Side-chain replacements in a minibinder for a cupin domain protein

The target is a cupin type-1 domain-containing protein from Saprolegniaceae, and the binder is a small designed protein.

Target sequence: MLRNTSTCSEPLALGAKRGCPRVVFPLVTEAGFDMGLETVPSRSRVPLHFHDDKDEVIVVLRGTAIININGEEARATCGDLVFIRRGQSHEIRNEGDDELLFSWSFSQSRATFADSLTAKDLDLV

Starting binder sequence: GKVYLKVRIGDKIEDLVYDADARDQGKFKYKLVRLLNKARDDKKALEEILEFLKIARKVKPSPFLDKQIGVVEEALAAM

Predicted complex (target, then binder):
Amino acid sequence: MLRNTSTCSEPLALGAKRGCPRVVFPLVTEAGFDMGLETVPSRSRVPLHFHDDKDEVIVVLRGTAIININGEEARATCGDLVFIRRGQSHEIRNEGDDELLFSWSFSQSRATFADSLTAKDLDLV
Amino acid sequence: GKVYLKVRIGDKIEDLVYDADARDQGKFKYKLVRLLNKARDDKKALEEILEFLKIARKVKPSPFLDKQIGVVEEALAAM
């Protein structure tokens, strides 16, 4: 019924070898949805990247994010929504002292967020 | 068709099933990438997962399977 970081069956701890540790919590990955939650520790980030084939919405739930989209920056806090179109390079930094928590969702696509993860993201190299 | 994997990583046996006929592959995809992350630095486990992925691809190819084979091959080459 209720889904959150504690009920997630497949949490993904990413980026530790690259100095950008974070945890992705996929929560609804069926019925046309690809969405979940993500935690970013103090002083960590979601590194700069983009998606060719899908748009993304994030909503900040706790903490503060510095959002960079195509070089333009904004500060986002609880309740702020960020819409990231395909092709836009983006980075999400947590420069605060508290954990950043946000939701993520992708527009309907044949490729999920799992398809986008690299060997570097998975700490395989 | 279904393809099964059992692989030892550390003290645990991990299981994964590829169901080529499943309507939705999202859960499989996230289970697979999580398994790769658990198998980081474990050459034998990554080799077994690679074999599984190649068998799965023969049953029903997909861009996801092609990509993950490449990701595992990249990891193994770096070892």

Every structure here is modelled, and every verdict on binding is computed from a predicted interface, not measured.

Problem: Take the starting design as the best design so far. Rank Y30F, on the binder's helix 1, against it: which is predicted to bind the target more strongly?

Solution: Neither; the two are predicted to be about equal. Y30 lies against target L12, P26, T29, T112, F113 and A114, and hydrogen-bonds to D34 and to the backbone of F113 and A114. F30 gives up those hydrogen bonds but still rests on P26, T29, F113 and A114. The aromatic ring probably matters more here than the hydroxyl. The best design so far keeps Y30.

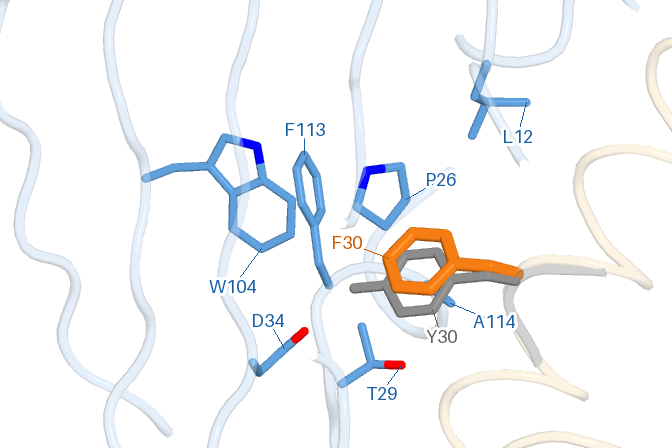
Close-up of Y30F, with the old side chain in gray, the new one in orange and target residues L12, P26, T29, D34, W104, F113 and A114 in blue. In every panel, a dashed line is a polar contact in that particular model; the discussion ignores those that don't recur across predictions.

Problem: Would a variant with Y30F and D41P together outcompete the best design so far for the target?

Solution: No, it is predicted to lose. Neither new side chain is placed with confidence in the model, and the salt bridge from D41, a loop residue, to target K17 is gone. Y30F alone came out even, so suspicion falls on D41P or on the pairing. Proline carries no charge and stiffens the chain, and either could be the cause. The best design so far is unchanged.

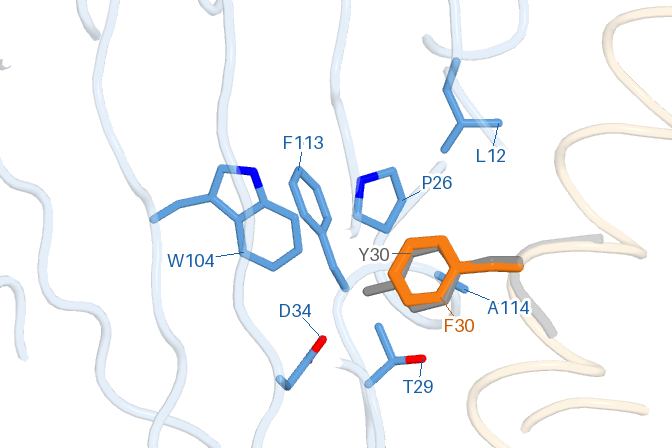
Close-up of Y30F, modelled together with D41P, near target residues L12, P26, T29, D34, W104, F113 and A114.

Problem: Can the variant with L36I and R40I out-bind the best design so far?

Solution: No, it is predicted to tie. On helix 1, L36 touches target L122, while I36 touches L124 instead. In the loop that follows, I40 keeps R40's contacts with target D123 and L124. Isoleucine is about as large and greasy as leucine, which may be why position 36 tolerates the swap. Neither replacement is carried forward.

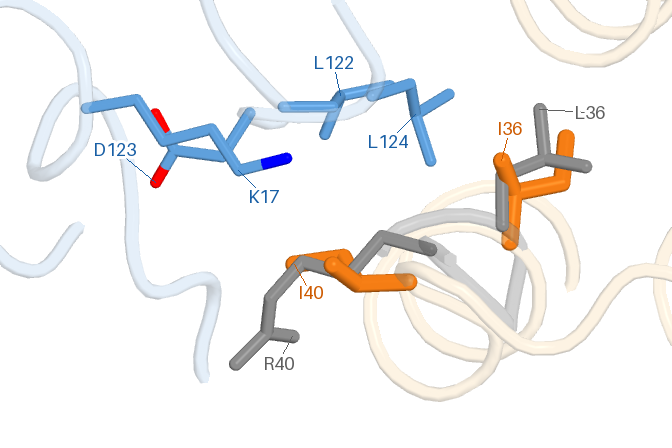
Close-up of L36I and R40I near target residues K17, L122, D123 and L124.

Problem: Predict the outcome of D24Q plus F64L on complex formation with the target.

Solution: Complex formation is predicted to be disfavoured. In the loop before helix 1, Q24 still lies against target E30 but loses D24's hydrogen bond to the backbone of A31. On helix 3, F64 rests on target A114 and D115, while L64 makes only slight contact with D115. Leucine lacks the broad aromatic face, which may weaken that patch, but this step can't separate the two replacements. The best design so far stays.

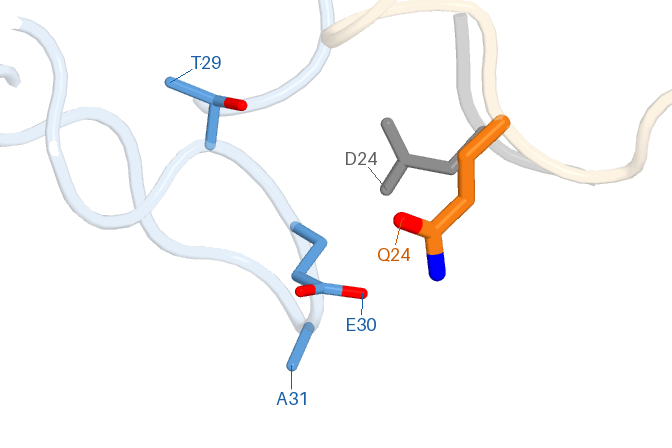
Close-up of D24Q near target residues T29, E30 and A31.

Problem: What are Y30E and F64S, made together, likely to do to binding?

Solution: They are likely to diminish it, and the predicted loss is large. Neither E30 nor S64 is placed with confidence, so the contacts of both aromatic residues disappear from the model. A negative charge near target D34, amid mostly greasy neighbours, is probably unwelcome at position 30, though the share owed to F64S is unknown. The best design so far keeps both aromatics.

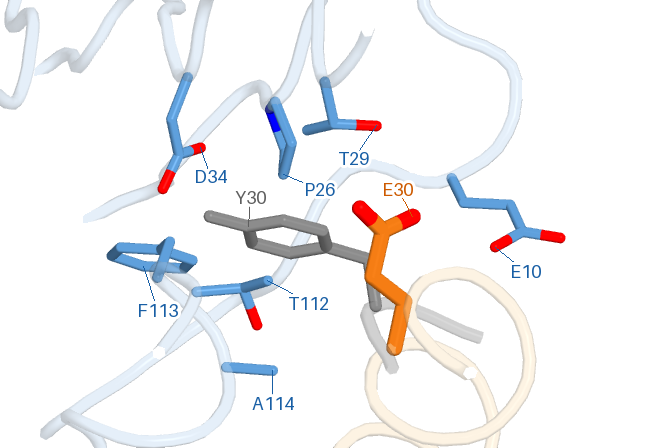
Close-up of Y30E near target residues E10, P26, T29, D34, T112, F113 and A114.

Problem: Rank A75G, on helix 3, against the best design so far: which is predicted to bind the target more strongly?

Solution: Neither; they look equivalent in the prediction. A75 rests on target L124, and G75 makes only slight contact with L124 and V125. Nearby, binder E74 now touches target A119 and binder A78 touches V125. Alanine's side chain is a single methyl group, so there was probably little to lose. A75 stays.

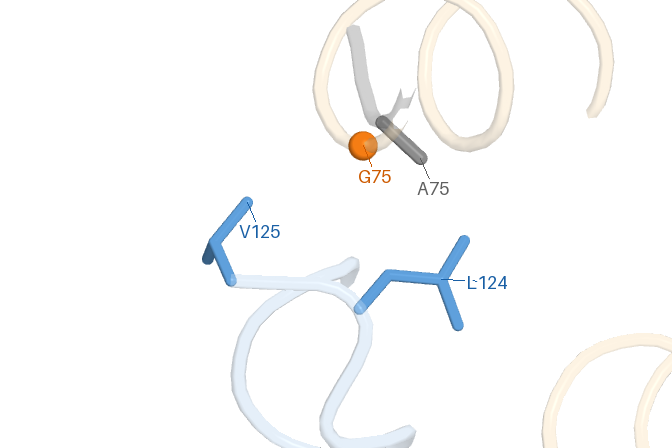
Close-up of A75G near target residues L124 and V125.

Problem: Would the Y30K variant outcompete the best design so far for the target?

Solution: No, it is predicted to lose by a wide margin. This is a lone replacement, so the result belongs to position 30 itself. K30 has no confident placement, and all of Y30's packing and hydrogen bonds go with it. A flexible, charged chain probably can't stand in for an aromatic ring beside target L12, P26 and F113. Y30 stays.

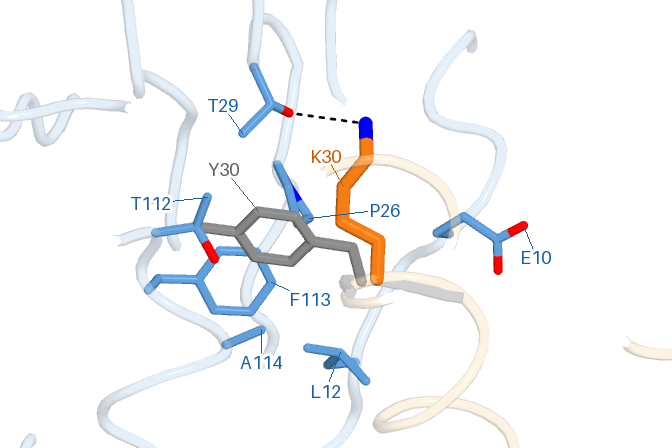
Close-up of Y30K near target residues E10, L12, P26, T29, T112, F113 and A114.

Problem: Can the variant with Y30F and L36K out-bind the best design so far?

Solution: No, it is predicted to fall short. F30 sits well, against target L12, P26, T29, F113 and A114. K36, however, makes only slight contact with L122 and L124, and binder K67 loses its hydrogen bond to the backbone of target L117. Since Y30F alone came out even, L36K or the combination is the likelier cause; a charge probably suits greasy L122 poorly. Neither replacement is kept.

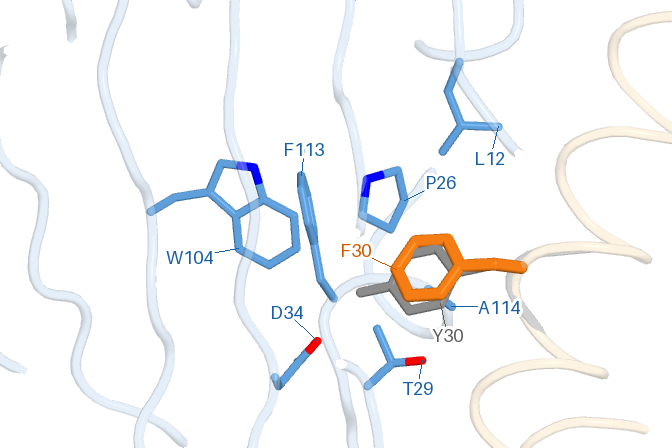
Close-up of Y30F, modelled together with L36K, near target residues L12, P26, T29, D34, W104, F113 and A114.

Problem: Predict the outcome of L32V plus N37Q, both on helix 1, on complex formation with the target.

Solution: They are predicted to leave complex formation about as it was. Position 32 has no steady target contact before or after. Q37 keeps N37's hydrogen bonds to the backbone of target A13 and L122 and adds packing on L122. Glutamine carries the same amide group as asparagine, which probably explains the easy exchange. Elsewhere, R34 loses its salt bridge with target E10, at no visible cost. The best design so far is unchanged.

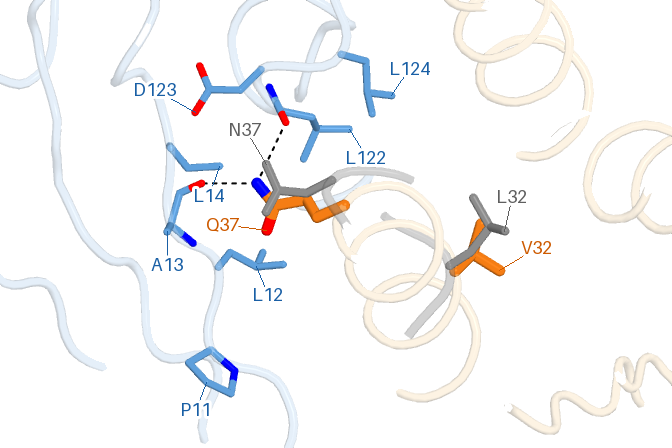
Close-up of L32V and N37Q near target residues P11, L12, A13, L14, L122, D123 and L124.

Problem: What are K27R and N37R, made together, likely to do to binding?

Solution: They are likely to diminish it. R37 gains a salt bridge with target D123 and packs on A13, L122 and D123, but loses the hydrogen bond to the backbone of L122. Position 27 makes only slight contact either way. D24 and Y30 each lose a hydrogen bond to the target's backbone, at A31 and A114. Arginine's bulk may disturb its surroundings, though the two replacements aren't separated. N37 and K27 stay.

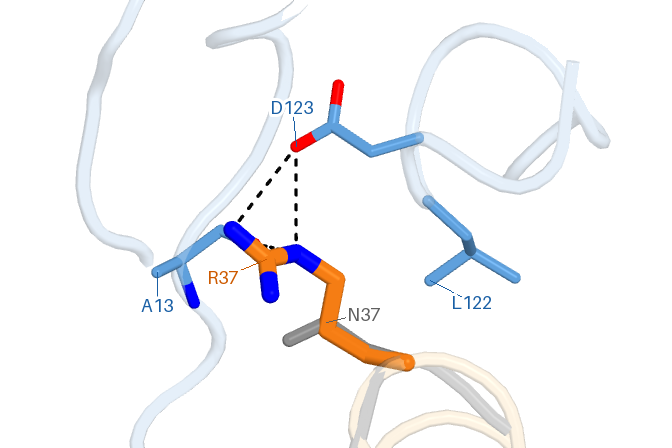
Close-up of N37R near target residues A13, L122 and D123.

Problem: Rank D24N against the best design so far: which is predicted to bind the target more strongly?

Solution: Neither; they are predicted to be about equal. N24 still rests on target E30 but loses the hydrogen bond to the backbone of A31. That bond, and the negative charge, therefore seem dispensable. D24Q lost the same bond in a step that fared worse, which casts some suspicion on its partner, F64L, without proving it. D24 stays.

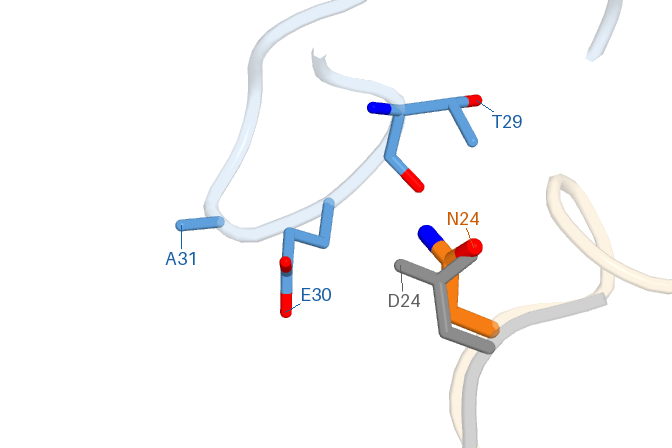
Close-up of D24N near target residues T29, E30 and A31.

Problem: Would the V33L variant, changed on helix 1, outcompete the best design so far for the target?

Solution: Yes, it is predicted to win. V33 packs on target L12, A114, L117 and L122; L33 keeps the first three. Some neighbouring contacts are lost too, including R34's salt bridge with target E10, so the contacts alone don't explain the gain. Leucine's extra greasy bulk may simply fill this patch better. V33L is carried forward, and the best design so far now has L33.

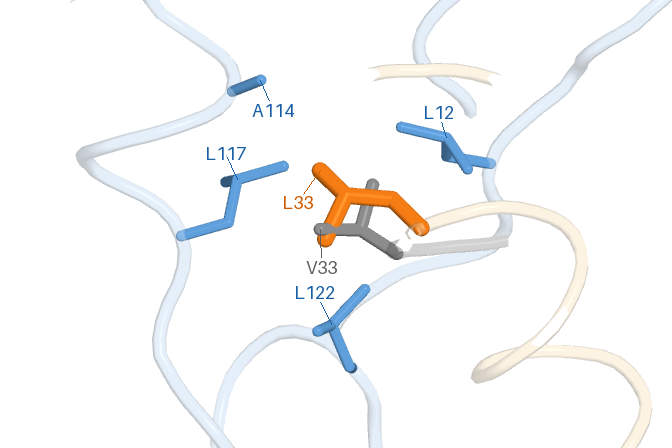
Close-up of V33L near target residues L12, A114, L117 and L122.

Problem: Can the variant that adds Y30F and R34Y to L33 out-bind the best design so far?

Solution: Yes, it is predicted to. F30 gives up Y30's hydrogen bonds but packs on target L12, P26, T29, F113 and A114. Y34 keeps R34's packing on target E10 and P11 while losing a hydrogen bond to the backbone of P11. Binder K31 gains a salt bridge with E10, and D41 loses its own with K17. Y30F was neutral in the starting design, which hints at R34Y, whose aromatic ring may suit P11, but the pair isn't separated here. Both are carried forward, joining L33.

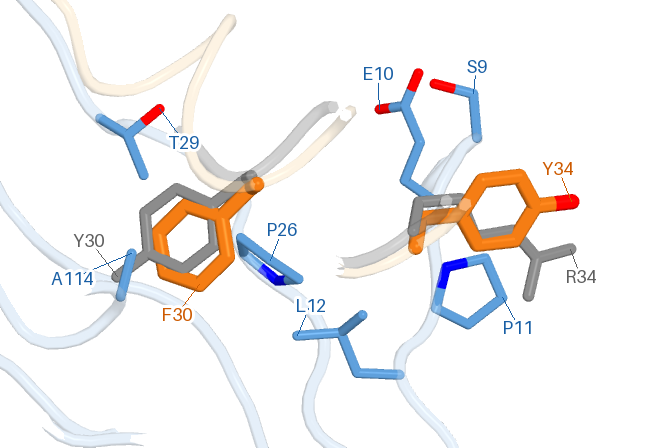
Close-up of Y30F and R34Y near target residues S9, E10, P11, L12, P26, T29 and A114.

Problem: Predict the outcome of G26M plus R40E on complex formation with the target.

Solution: Complex formation is predicted to be disfavoured. At the start of helix 1, G26 only grazes target T29, whereas M26 packs on T29, F33, D34 and T112. E40 forms a salt bridge with target K17 but drops R40's packing on D123 and L124. D24 loses its contacts with E30 and A31. A negative charge near D123 may be a poor fit, but the two replacements aren't told apart. The best design so far keeps G26 and R40.

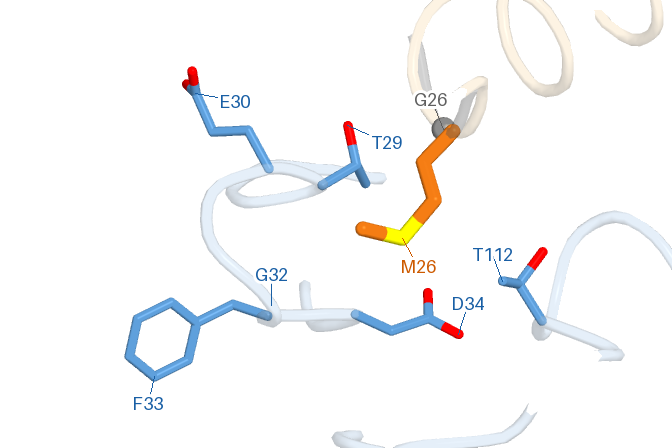
Close-up of G26M near target residues T29, E30, G32, F33, D34 and T112.

Problem: What are R40N and E74I, made together, likely to do to binding?

Solution: They are likely to diminish it. N40 holds R40's contacts with target D123 and L124. On helix 3, E74 packs on target V125, while I74 makes only slight contact there. Binder K31 loses its salt bridge with E10, and L33 its packing on L12. The contacts don't show which replacement is responsible. Neither is kept.

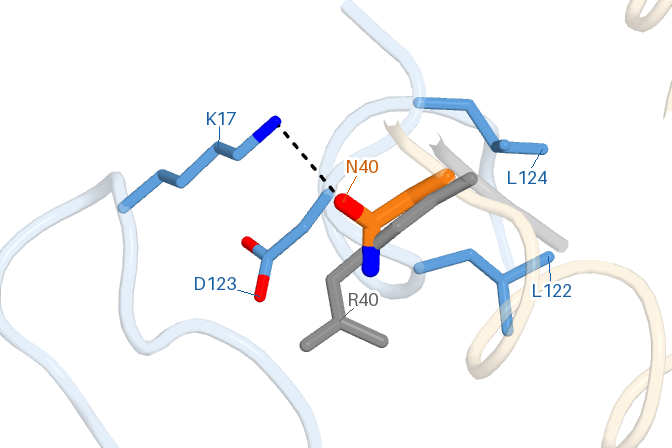
Close-up of R40N near target residues K17, L122, D123 and L124.

Problem: Rank the variant with D24Y and A75M against the best design so far: which is predicted to bind the target more strongly?

Solution: Neither; the prediction has them about level. Y24 packs on target E30, A31 and G32 but loses D24's hydrogen bond to the backbone of A31, and M75 touches L124 just as A75 does. Elsewhere, L33 lets go of L12 and N37 loses its hydrogen bond to the backbone of A13. The larger side chains' gains are probably offset by these losses. D24 and A75 stay.

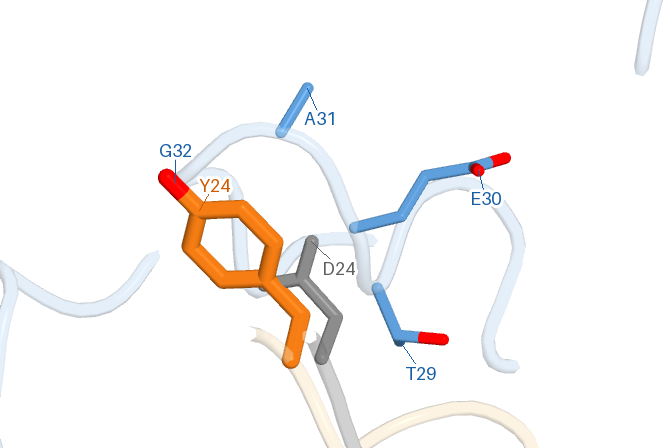
Close-up of D24Y near target residues T29, E30, A31 and G32.

Problem: Would a variant with G26N and N37Q outcompete the best design so far for the target?

Solution: Yes, it is predicted to win. N26 packs on target T29 and T112 and hydrogen-bonds to D34, T112 and the backbone of F33, where G26 barely made contact. Q37 keeps both of N37's backbone hydrogen bonds and adds packing on A13. A polar side chain probably suits the polar D34 and T112. N37Q came out even earlier, alongside L32V, which points towards G26N without isolating it. Both are carried forward, joining F30, L33 and Y34.

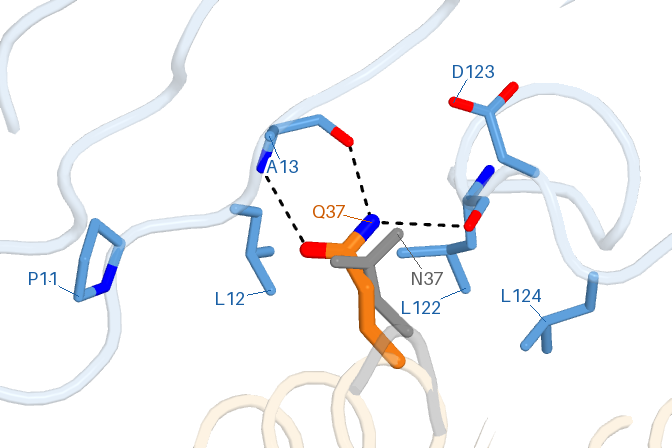
Close-up of N37Q, modelled together with G26N, near target residues P11, L12, A13, L122, D123 and L124.

Problem: Can the variant with F30K and L33Q out-bind the best design so far?

Solution: No, it is predicted to fall far short. Neither K30 nor Q33 is placed with confidence, so the packing of F30 and L33 on the target vanishes from the model. Y30K alone did similar damage in the starting design, so F30K could account for much of this; L33Q's share is unknown. Charged or polar chains probably suit this greasy patch badly. F30 and L33 stay.

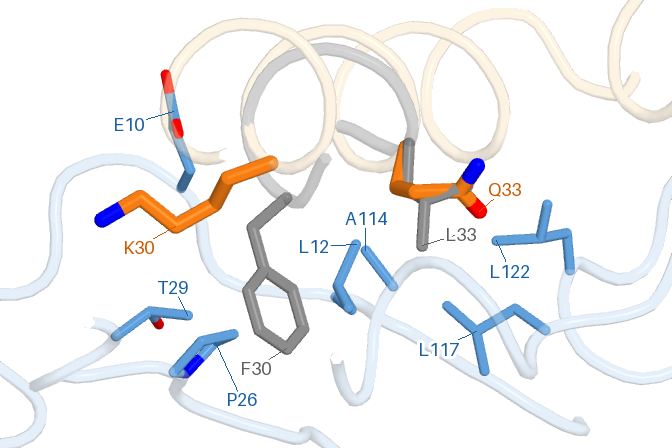
Close-up of F30K and L33Q near target residues E10, L12, P26, T29, A114, L117 and L122.

The overall best design carries G26N, Y30F, V33L, R34Y and N37Q, and is predicted to bind far better than the starting design.

Final binder sequence: GKVYLKVRIGDKIEDLVYDADARDQNKFKFKLLYLLQKARDDKKALEEILEFLKIARKVKPSPFLDKQIGVVEEALAAM

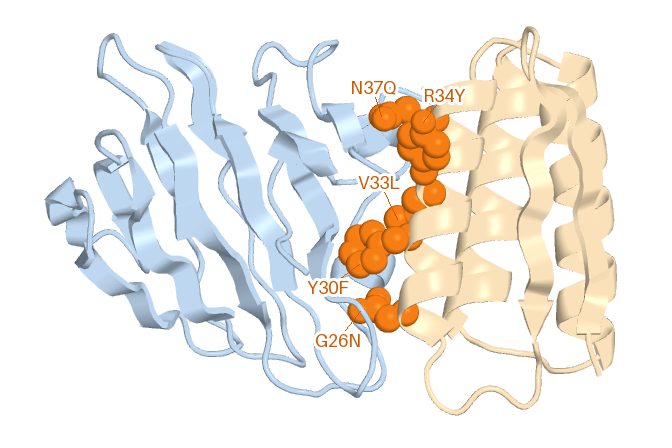
The whole final complex, with the target in pale blue, the binder in pale orange and the side chains that differ from the start as orange spheres.

What does this target want from a binder? The predictions favor a helix 1 that is greasy at its centre and polar at chosen points around it. Position 30 wants an aromatic ring, against target L12, P26, T29, F113 and A114. Tyrosine and phenylalanine serve about equally in the starting design, while lysine is heavily penalised and glutamate failed badly alongside F64S. Position 33 favors leucine over valine, facing L12, A114 and L117. Position 36 accepts leucine or isoleucine; lysine there fared worse, though in company.

Around that core, position 26 appears to favor asparagine, which reaches D34 and T112, and position 34 appears to favor tyrosine against E10 and P11. Both arrived with partners, so the credit is provisional. Position 37 suits an uncharged amide, asparagine or glutamine, that can hold the backbone of A13 and L122; arginine, tried with K27R, did worse despite its new salt bridge.

On helix 3, F64 is worth keeping over A114 and D115, since both steps that replaced it fared worse, though neither isolated it. K29 and K67, which hydrogen-bond to the target in the final model, were never replaced, so their importance is untested.

Some positions look forgiving. Position 24 tolerates asparagine, and tyrosine when paired with A75M; position 75 tolerates glycine, and methionine in that same pair. Position 40 accepts isoleucine, but glutamate and asparagine each appeared in steps that fared worse. Avoid proline at 41, with the caution that it was tried only beside Y30F. Above all, the predictions advise against putting a charge at position 30, and against counting a new salt bridge as a gain in itself.